The target, a Verruc_Plancto-restricted protein from Verrucomicrobiota: MSDLSFHYAIHQAIEKDPRYHPHAYEFVKDALHVAVKHFREGQEDQHVTGQEVLEGVRLHALEEYGPMALTILSEWGIHRGEDVGNIVYNLIETSYFGKNEGDSLEDFSGGYEFEAAFLEPFRPKTNRQEA

The starting antibody Fv: VH: QVQLVQSGAEVKKPGASVKVSCKGSGYTFTKHLMHWVRQAPGQRLEWIGEIFPPDGETKYNQKFKGRVTLTVDISASTAYMELSSLRSEDTAVYYCAREDLGILSFIWGQGTLVTVSS VL: DVVMTQSPLSLPVTPGEPASISCRSSQSLYEPYGNRRLNWYLQKPGQSPQLLIYGVSNRFSGVPDRFSGSGSGTDFTLKISRVEAEDVGVYYCMQYFHSPYTFGQGTKVEIK

Structure prediction before any mutation:
Amino acid sequence: MSDLSFHYAIHQAIEKDPRYHPHAYEFVKDALHVAVKHFREGQEDQHVTGQEVLEGVRLHALEEYGPMALTILSEWGIHRGEDVGNIVYNLIETSYFGKNEGDSLEDFSGGYEFEAAFLEPFRPKTNRQEA
Amino acid sequence: QVQLVQSGAEVKKPGASVKVSCKGSGYTFTKHLMHWVRQAPGQRLEWIGEIFPPDGETKYNQKFKGRVTLTVDISASTAYMELSSLRSEDTAVYYCAREDLGILSFIWGQGTLVTVSS
Amino acid sequence: DVVMTQSPLSLPVTPGEPASISCRSSQSLYEPYGNRRLNWYLQKPGQSPQLLIYGVSNRFSGVPDRFSGSGSGTDFTLKISRVEAEDVGVYYCMQYFHSPYTFGQGTKVEIK
């Protein structure tokens, strides 16, 4: 842990909500940085939406874990976009994170399905039909 | 009534060590980070490090690494800072400061003057 | 290490008039969803520092509304809309975004 304040925030978050492994919090924080780099590089306002954070999660998990991404995220308690939102808002509740006006937990709903994102890229294309 | 009460002033010779205590009261000691900061005469505040009381994890300013040790005694609600191999430039007021997660408001002890002279 | 540079270092003021203190960081302190990790403290003569503003712009409990903070990734400002005699002392900005946490040089505010 390179940031003792973050270590402290994770401890407080898990005390109130034990659904997520400490590594889930570290992962989501790293994925947020991936989202910023992907969507906001070179811009002055680098705020990213919940859906952009979810894309950061997809990119980061595939890069770091490849075909094991779904298994690893599941081990940490992350099964869907709403879990990512819960982790972000748990950190907001500890005040380690803050939010912009208009941000809400619902911004993390309605994104990609985890099986589609993390298993389909690695499945054999036996059922695919092209012209 | 949250309070941080530090041990009294110290006079030390170069090469000695000093251990400053900081007793917290009026709050749950294990639910807050403790920081240490110093201020030499006429100079800016300087962060020394922090400790998380439940597990004793620490983070130090590299300027002091090797000479500073932060510890806690949870049963006494007391944090300690030990600084070794003292030099005259270590003469300063040393503060403990409690972090309240979410605000990062430091509630500060009264300060402990450490004077290092021959 | 992130260098925090305050301006001015000395600020004589007339009671009732506004005052403004600038703080510039050598690196950006902005992170999306992150709390902006910049605080302002006042150290009155003979006292420990006391928190005025946390997270760039939030007044700490009990701090009068004549104090306000603003800023962006590297440039931060503390304003006192109407200086009072009790506001004298040394004002510090502090960043706690990058370890080691670092303070500005201080701005000494005094009545002229």

The site had two parts. The heavy chain lay against a target helix bearing L4, H7, Y8 and H11, while light-chain CDR-L1 reached a largely hydrophobic patch around target L32, V88 and F97, bordered by loops. Numbering is sequential along each chain and follows no antibody scheme. All structures and binding effects here were computed, and none was measured experimentally.

The first mutant carried L to Y at heavy-chain position 33 and Y to G at light-chain position 30, and was predicted to bind far worse than the starting design. Heavy-chain L33 had rested against target L4 and Y8, and light-chain Y30 had hydrogen-bonded to the backbone of target H47. The mutant could not be placed reliably on the target, so its contacts offered no explanation. The starting design remained the current lead.

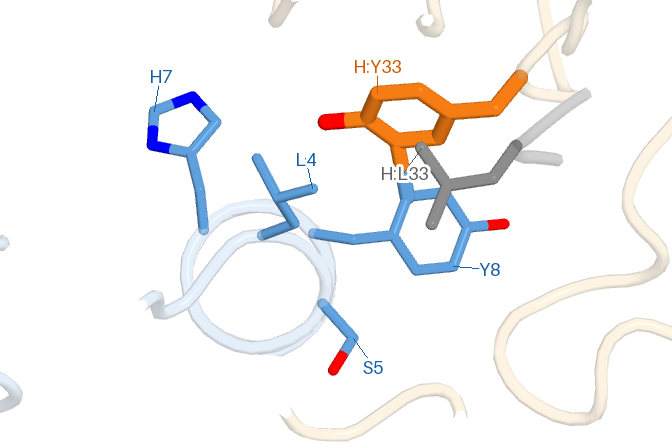
L to Y at heavy-chain position 33, with the old side chain gray, the new one orange, and target L4, S5, H7 and Y8 blue. Only one of the repeated predictions is pictured each time, with dashes for its possible hydrogen bonds; only those that persist from model to model count as bonds in the text.

Swapping R to F at light-chain position 37 was a predicted downgrade to binding. The arginine had lain against target Y96 and hydrogen-bonded to its backbone, whereas phenylalanine met target M1. A long polar side chain probably suited this loop edge better than a rigid ring.

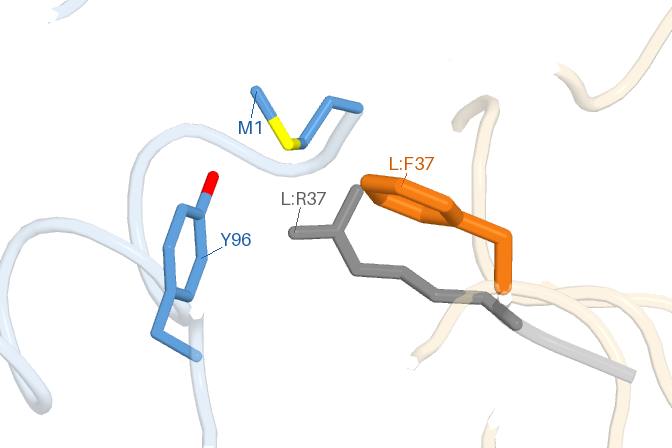
R to F at light-chain position 37, with target M1 and Y96.

Taken alone, G to T at heavy-chain position 102 was expected to bind about as tightly as the current lead. Both residues only grazed target S95. Elsewhere, heavy-chain E99 replaced light-chain Y101 as a hydrogen-bond partner of target S5, among shifts that may have cancelled out. The swap was not kept.

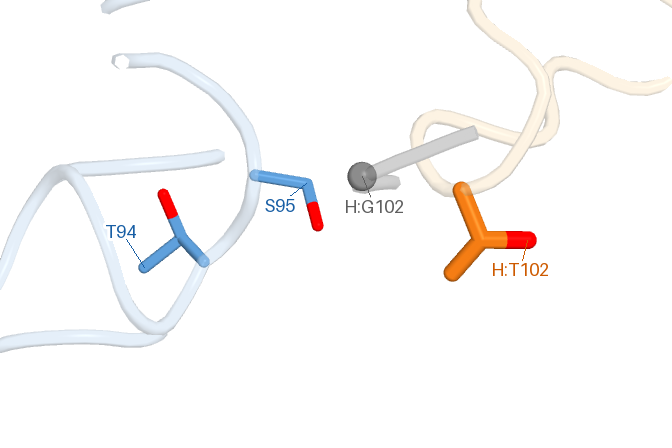
G to T at heavy-chain position 102, with target T94 and S95.

With H to L at heavy-chain position 32 and L to V at heavy-chain position 101, the modelled binding was worse than the current lead's. The new leucine drew closer to target Y8, but valine barely reached that ring and lost L101's contacts with target Q12 and T94. Shortening position 101 was the likelier cost, though neither swap was tested alone.

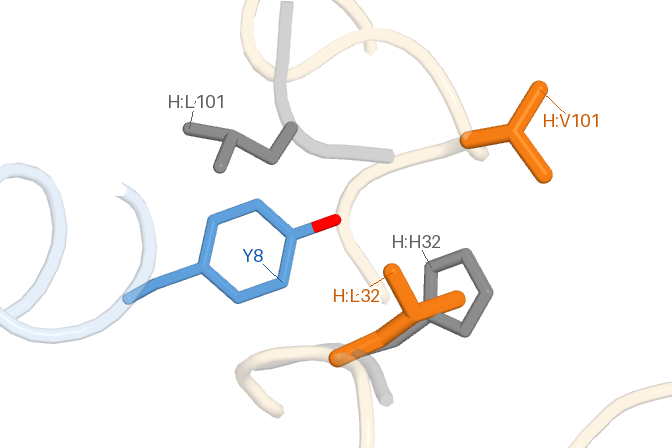
L to V at heavy-chain position 101 and H to L at heavy-chain position 32 beside target Y8, with the old binder laid onto the new pose.

Once E to L was introduced at heavy-chain position 57, the antibody was predicted to bind more tightly. Glutamate had only skimmed target L4 and H7, while leucine settled against H7. A nonpolar side chain plausibly covered this helix face without the cost of stripping water from a charge. Light-chain R37 lost its hydrogen bond to target Y96, suggesting that bond was dispensable. This mutant became the current lead.

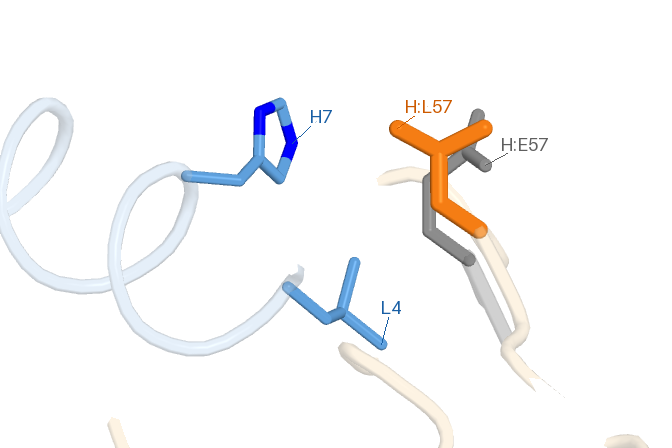
E to L at heavy-chain position 57, with target L4 and H7.

In the mutant with E to V at heavy-chain position 50 and L to T at heavy-chain position 101, predicted recognition was poorer than in the current lead. Valine preserved the contact with target L4. Threonine kept target Y8 but lost A9 and T94, which leucine had reached in the current lead. This again hinted that position 101 needed length.

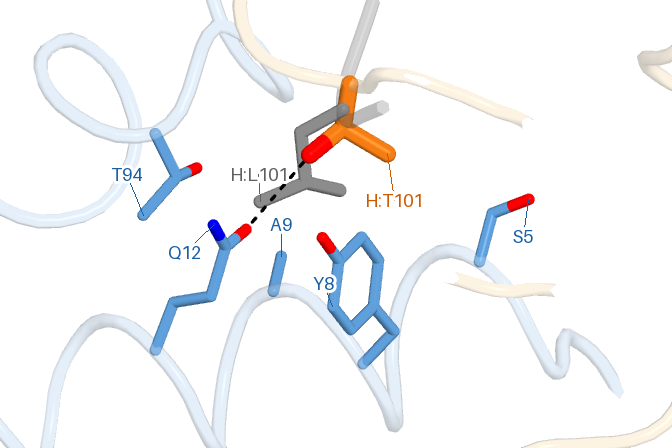
L to T at heavy-chain position 101, with target Y8, A9, Q12 and T94.

A mutant carrying L to T at heavy-chain position 101 and R to I at light-chain position 37 underperformed the current lead in computed binding. Threonine touched target Y8 and Q12 but again missed A9 and T94, and isoleucine gave up arginine's contact with target Y96. Either shortening could have contributed.

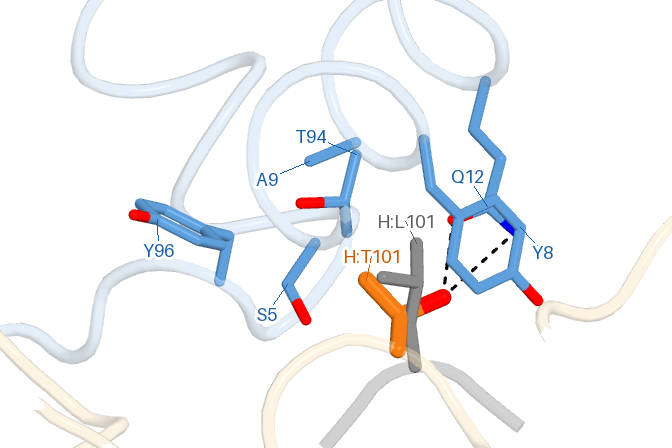
L to T at heavy-chain position 101, with target Y8, A9, Q12, T94 and Y96.

Pairing Y to R at light-chain position 33 with R to F at light-chain position 37 was a large downgrade to predicted binding. The tyrosine had nestled among target L32, H47, V48, V88 and F97, where a charge would probably be unwelcome. No trustworthy structure emerged to check that idea, and the swap at 37 had already been unfavorable alone.

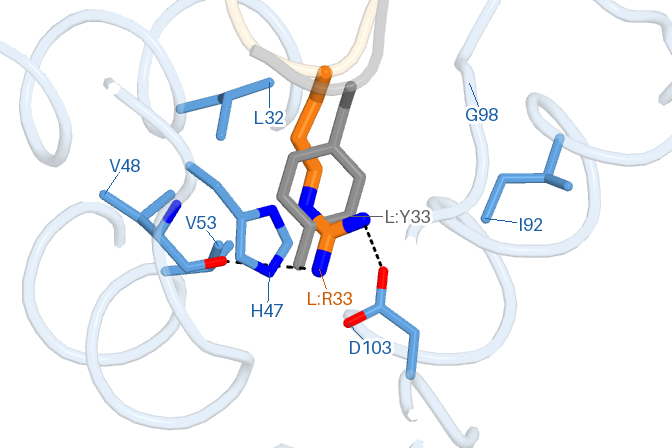
Y to R at light-chain position 33, with target L32, H47, V48 and G98.

Taken together, F to M at heavy-chain position 52 and E to Y at heavy-chain position 99 were expected to give far looser binding than the current lead. Methionine retained target H7, Y8 and H11 but lost L4. Heavy-chain E99 had touched target Y8 and hydrogen-bonded to it through its own backbone, whereas tyrosine merely brushed target S5. Both swaps may have spoiled the fit to the helix.

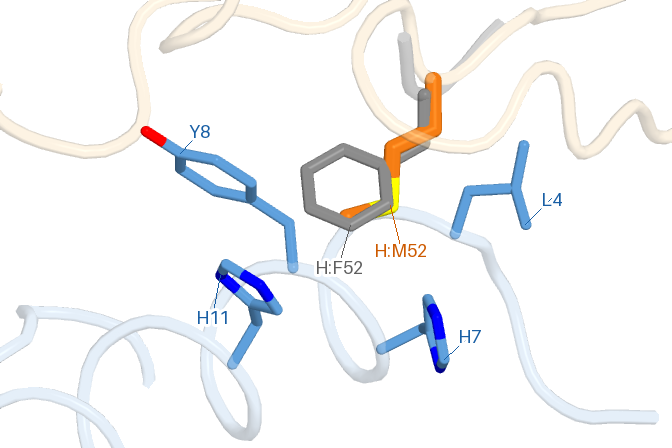
F to M at heavy-chain position 52, with target L4, H7, Y8 and H11.

With G to V at light-chain position 34 and Y to S at light-chain position 96, the target was predicted to be engaged better than by the current lead. Valine supplied a nonpolar surface against target Y96 and F97, which glycine could not offer. Light-chain N35 gained a backbone-to-backbone hydrogen bond with target Y96, and light-chain E31 a salt bridge with target K29. Light-chain position 96 made no lasting contact before or after, so valine looked the likelier contributor, although an indirect effect of serine remained possible. Both swaps were carried forward.

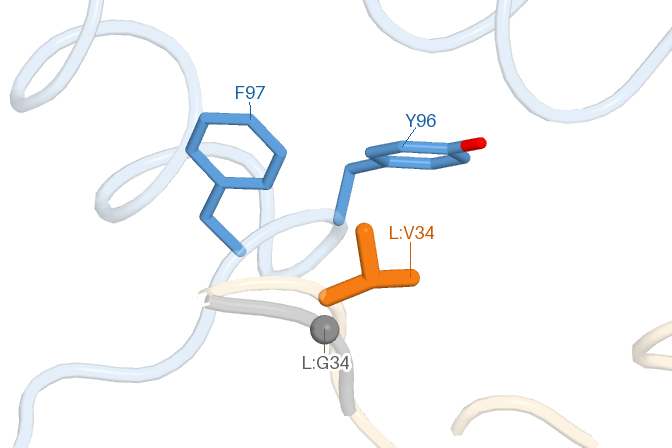
G to V at light-chain position 34, with target Y96 and F97.

Once E to N at heavy-chain position 50 and N to D at light-chain position 35 were introduced, the modelled antibody bound more loosely. Light-chain N35 had hydrogen-bonded to the backbone of target S95, Y96 and F97, and aspartate lost those bonds, perhaps because its side chain cannot donate to carbonyls. Heavy-chain position 50 also lost a bond to the backbone of target L4, so the cost could have been shared.

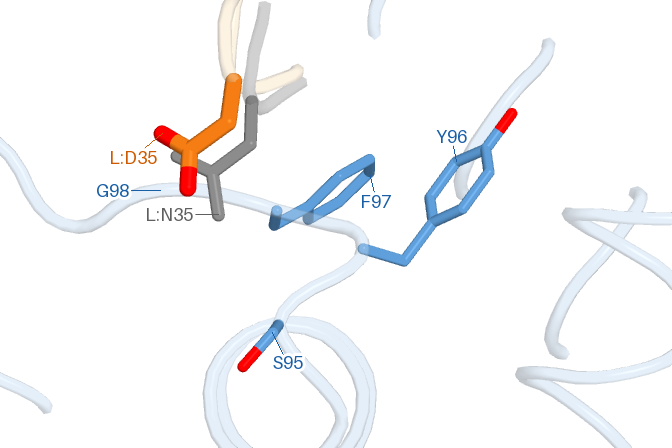
N to D at light-chain position 35, with target S95, Y96, F97 and G98.

In the mutant with H to W at heavy-chain position 32 and Y to W at light-chain position 33, predicted recognition improved over the current lead. Light-chain W33 preserved the hydrogen bonds to the backbone of target V48 and G98, gave up V53, and reached I92, K99 and D103. Its larger ring plausibly filled the patch more fully while still offering a donor. Heavy-chain W32 lost histidine's hydrogen bond to target Y8, so the contacts pointed to the light-chain swap without isolating it. Both swaps joined the current lead.

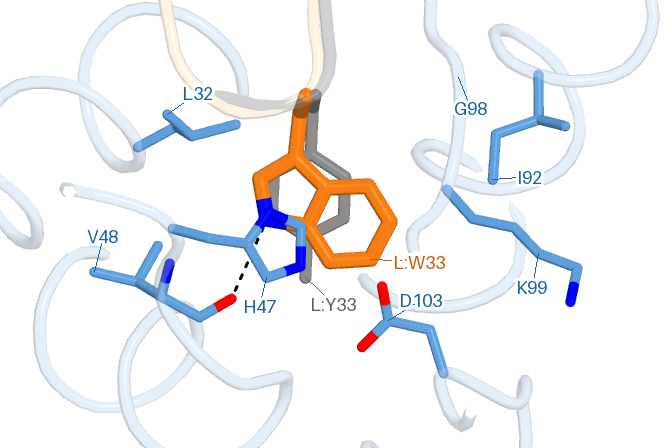
Y to W at light-chain position 33, with target L32, H47, V48, I92, G98, K99 and D103.

A mutant carrying E to R at light-chain position 31 roughly matched the current lead in predicted binding. The salt bridge to target K29 disappeared, and arginine only grazed target M1. The bridge apparently added little, as is common where water competes for charged groups. Glutamate was retained.

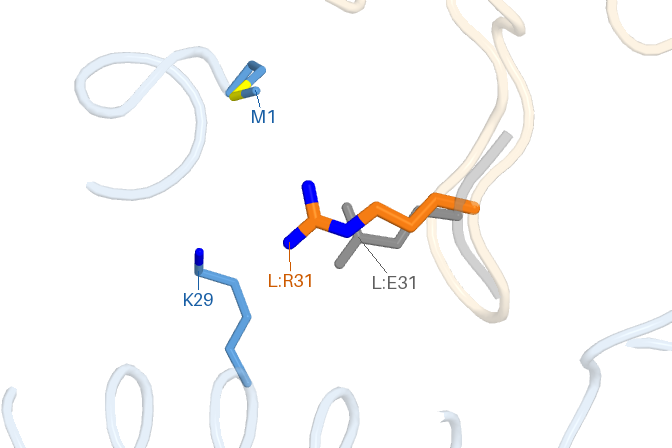
E to R at light-chain position 31, with target M1 and K29.

Swapping P to L at light-chain position 32 was a large downgrade to computed binding. Proline had sat against target V36 and Q46, and leucine touched target L32, V36 and V48. However, light-chain Y30 and W33 lost their hydrogen bonds to the backbone of target Q46 and V48, respectively. Proline's rigidity probably held its neighbors in position.

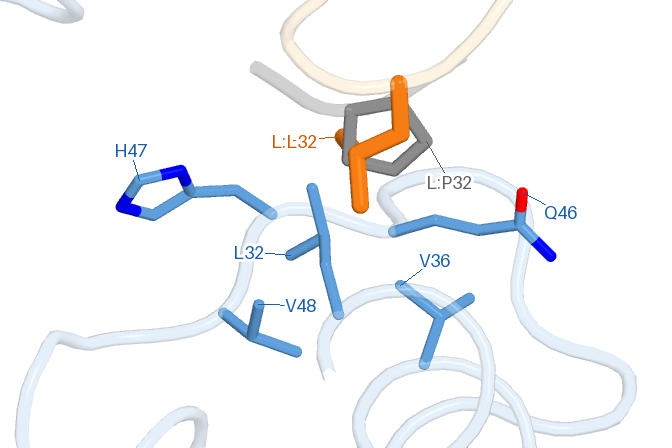
P to L at light-chain position 32, with target L32, V36, Q46, H47 and V48.

Taken together, L to P at heavy-chain position 104 and W to F at light-chain position 33 were expected to give looser binding than the current lead. Phenylalanine kept target L32, F97 and G98 but covered less of the patch and had no ring donor for the V48 backbone. Heavy-chain L104 had scarcely met target S95, though proline could also have altered CDR-H3.

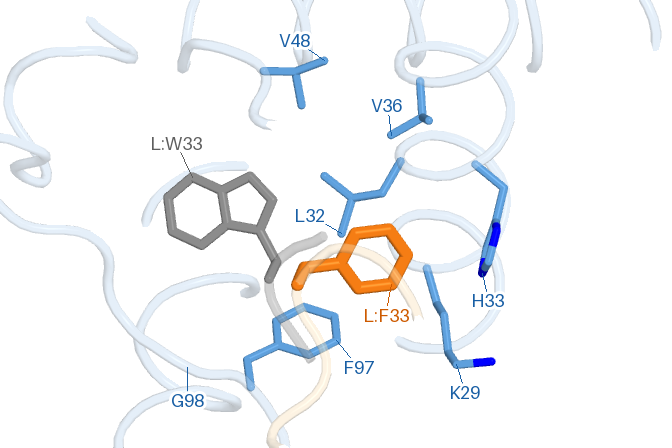
W to F at light-chain position 33, with target L32, V48, F97 and G98.

With P to G at light-chain position 32 and W to F at light-chain position 33, predicted engagement was far worse than for the current lead. Here phenylalanine made broad hydrophobic contact, yet still lacked the bond to target V48. Glycine formed a backbone hydrogen bond with target Q46 but lost V36. As with leucine, removing proline may have loosened the loop.

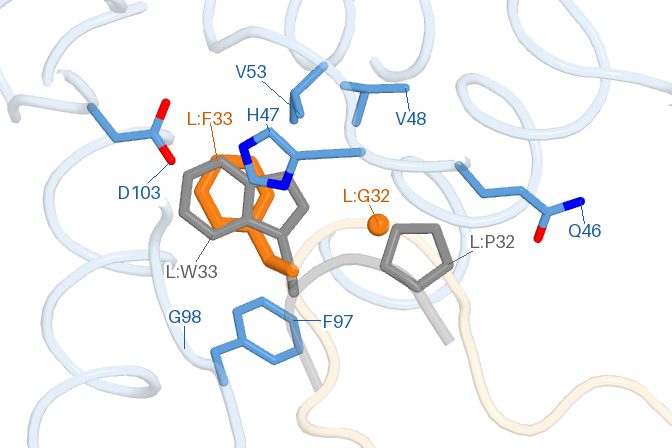
W to F at light-chain position 33 and P to G at light-chain position 32, with target Q46, H47, V48 and F97.

Once L to T at heavy-chain position 33 and R to G at light-chain position 37 were introduced, the antibody was predicted to bind far more loosely. Threonine lost target Y8 and hardly reached L4, and heavy-chain L101 also lost target Y8 and A9. Light-chain R37 had made only glancing contact, so the helix losses seemed the likelier cause, although glycine might have unsettled CDR-L1.

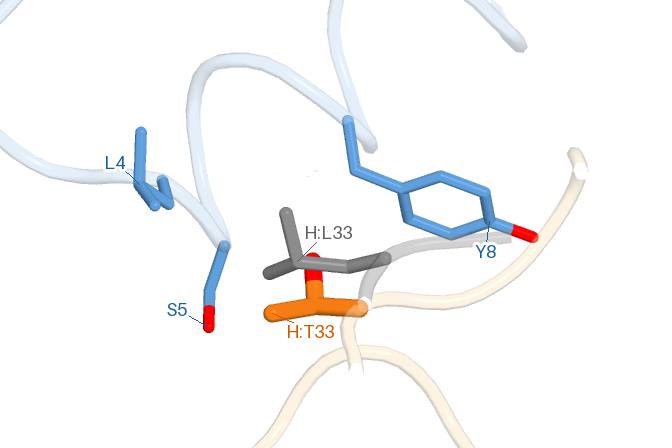
L to T at heavy-chain position 33, with target L4, S5 and Y8.

The best design overall combined heavy-chain W32 and L57 with light-chain W33, V34 and S96, and was predicted to bind far better than the start.

Its sequence: VH: QVQLVQSGAEVKKPGASVKVSCKGSGYTFTKWLMHWVRQAPGQRLEWIGEIFPPDGLTKYNQKFKGRVTLTVDISASTAYMELSSLRSEDTAVYYCAREDLGILSFIWGQGTLVTVSS VL: DVVMTQSPLSLPVTPGEPASISCRSSQSLYEPWVNRRLNWYLQKPGQSPQLLIYGVSNRFSGVPDRFSGSGSGTDFTLKISRVEAEDVGVYYCMQSFHSPYTFGQGTKVEIK

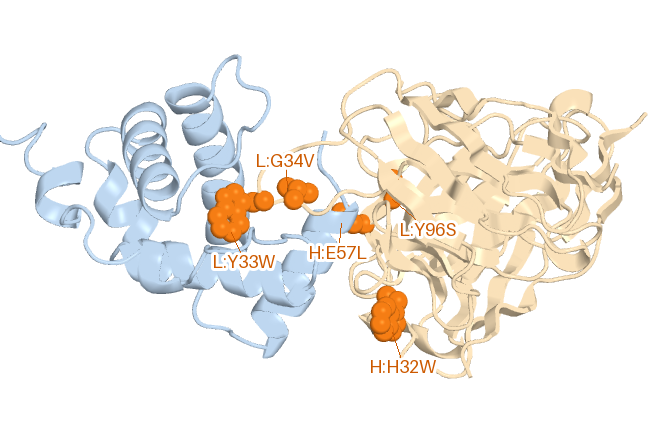
The final complex, with the target pale blue, the antibody pale orange, and side chains that differ from the start as orange spheres.

In CDR-L1, the predictions favored hydrophobic contact combined with hydrogen bonds to the target backbone. That meant proline at light-chain position 32, a large aromatic with a donor at 33, a small hydrophobe at 34 and a neutral amide at 35. Arginine fared best at light-chain position 37, while position 31 tolerated either charge.

Along the target helix, they favored substantial nonpolar side chains: leucine at heavy-chain positions 33, 57 and 101, and phenylalanine at 52, with E99 supplying hydrogen bonds. They disfavored mutants that shortened heavy-chain L33 or L101, replaced light-chain P32, put a charge at light-chain 33 or 35, or removed the ring donor at light-chain 33. The preferences at heavy-chain 57 and light-chain 32 and 37 rested on single swaps, while the others were inferred from pairs and were less certain.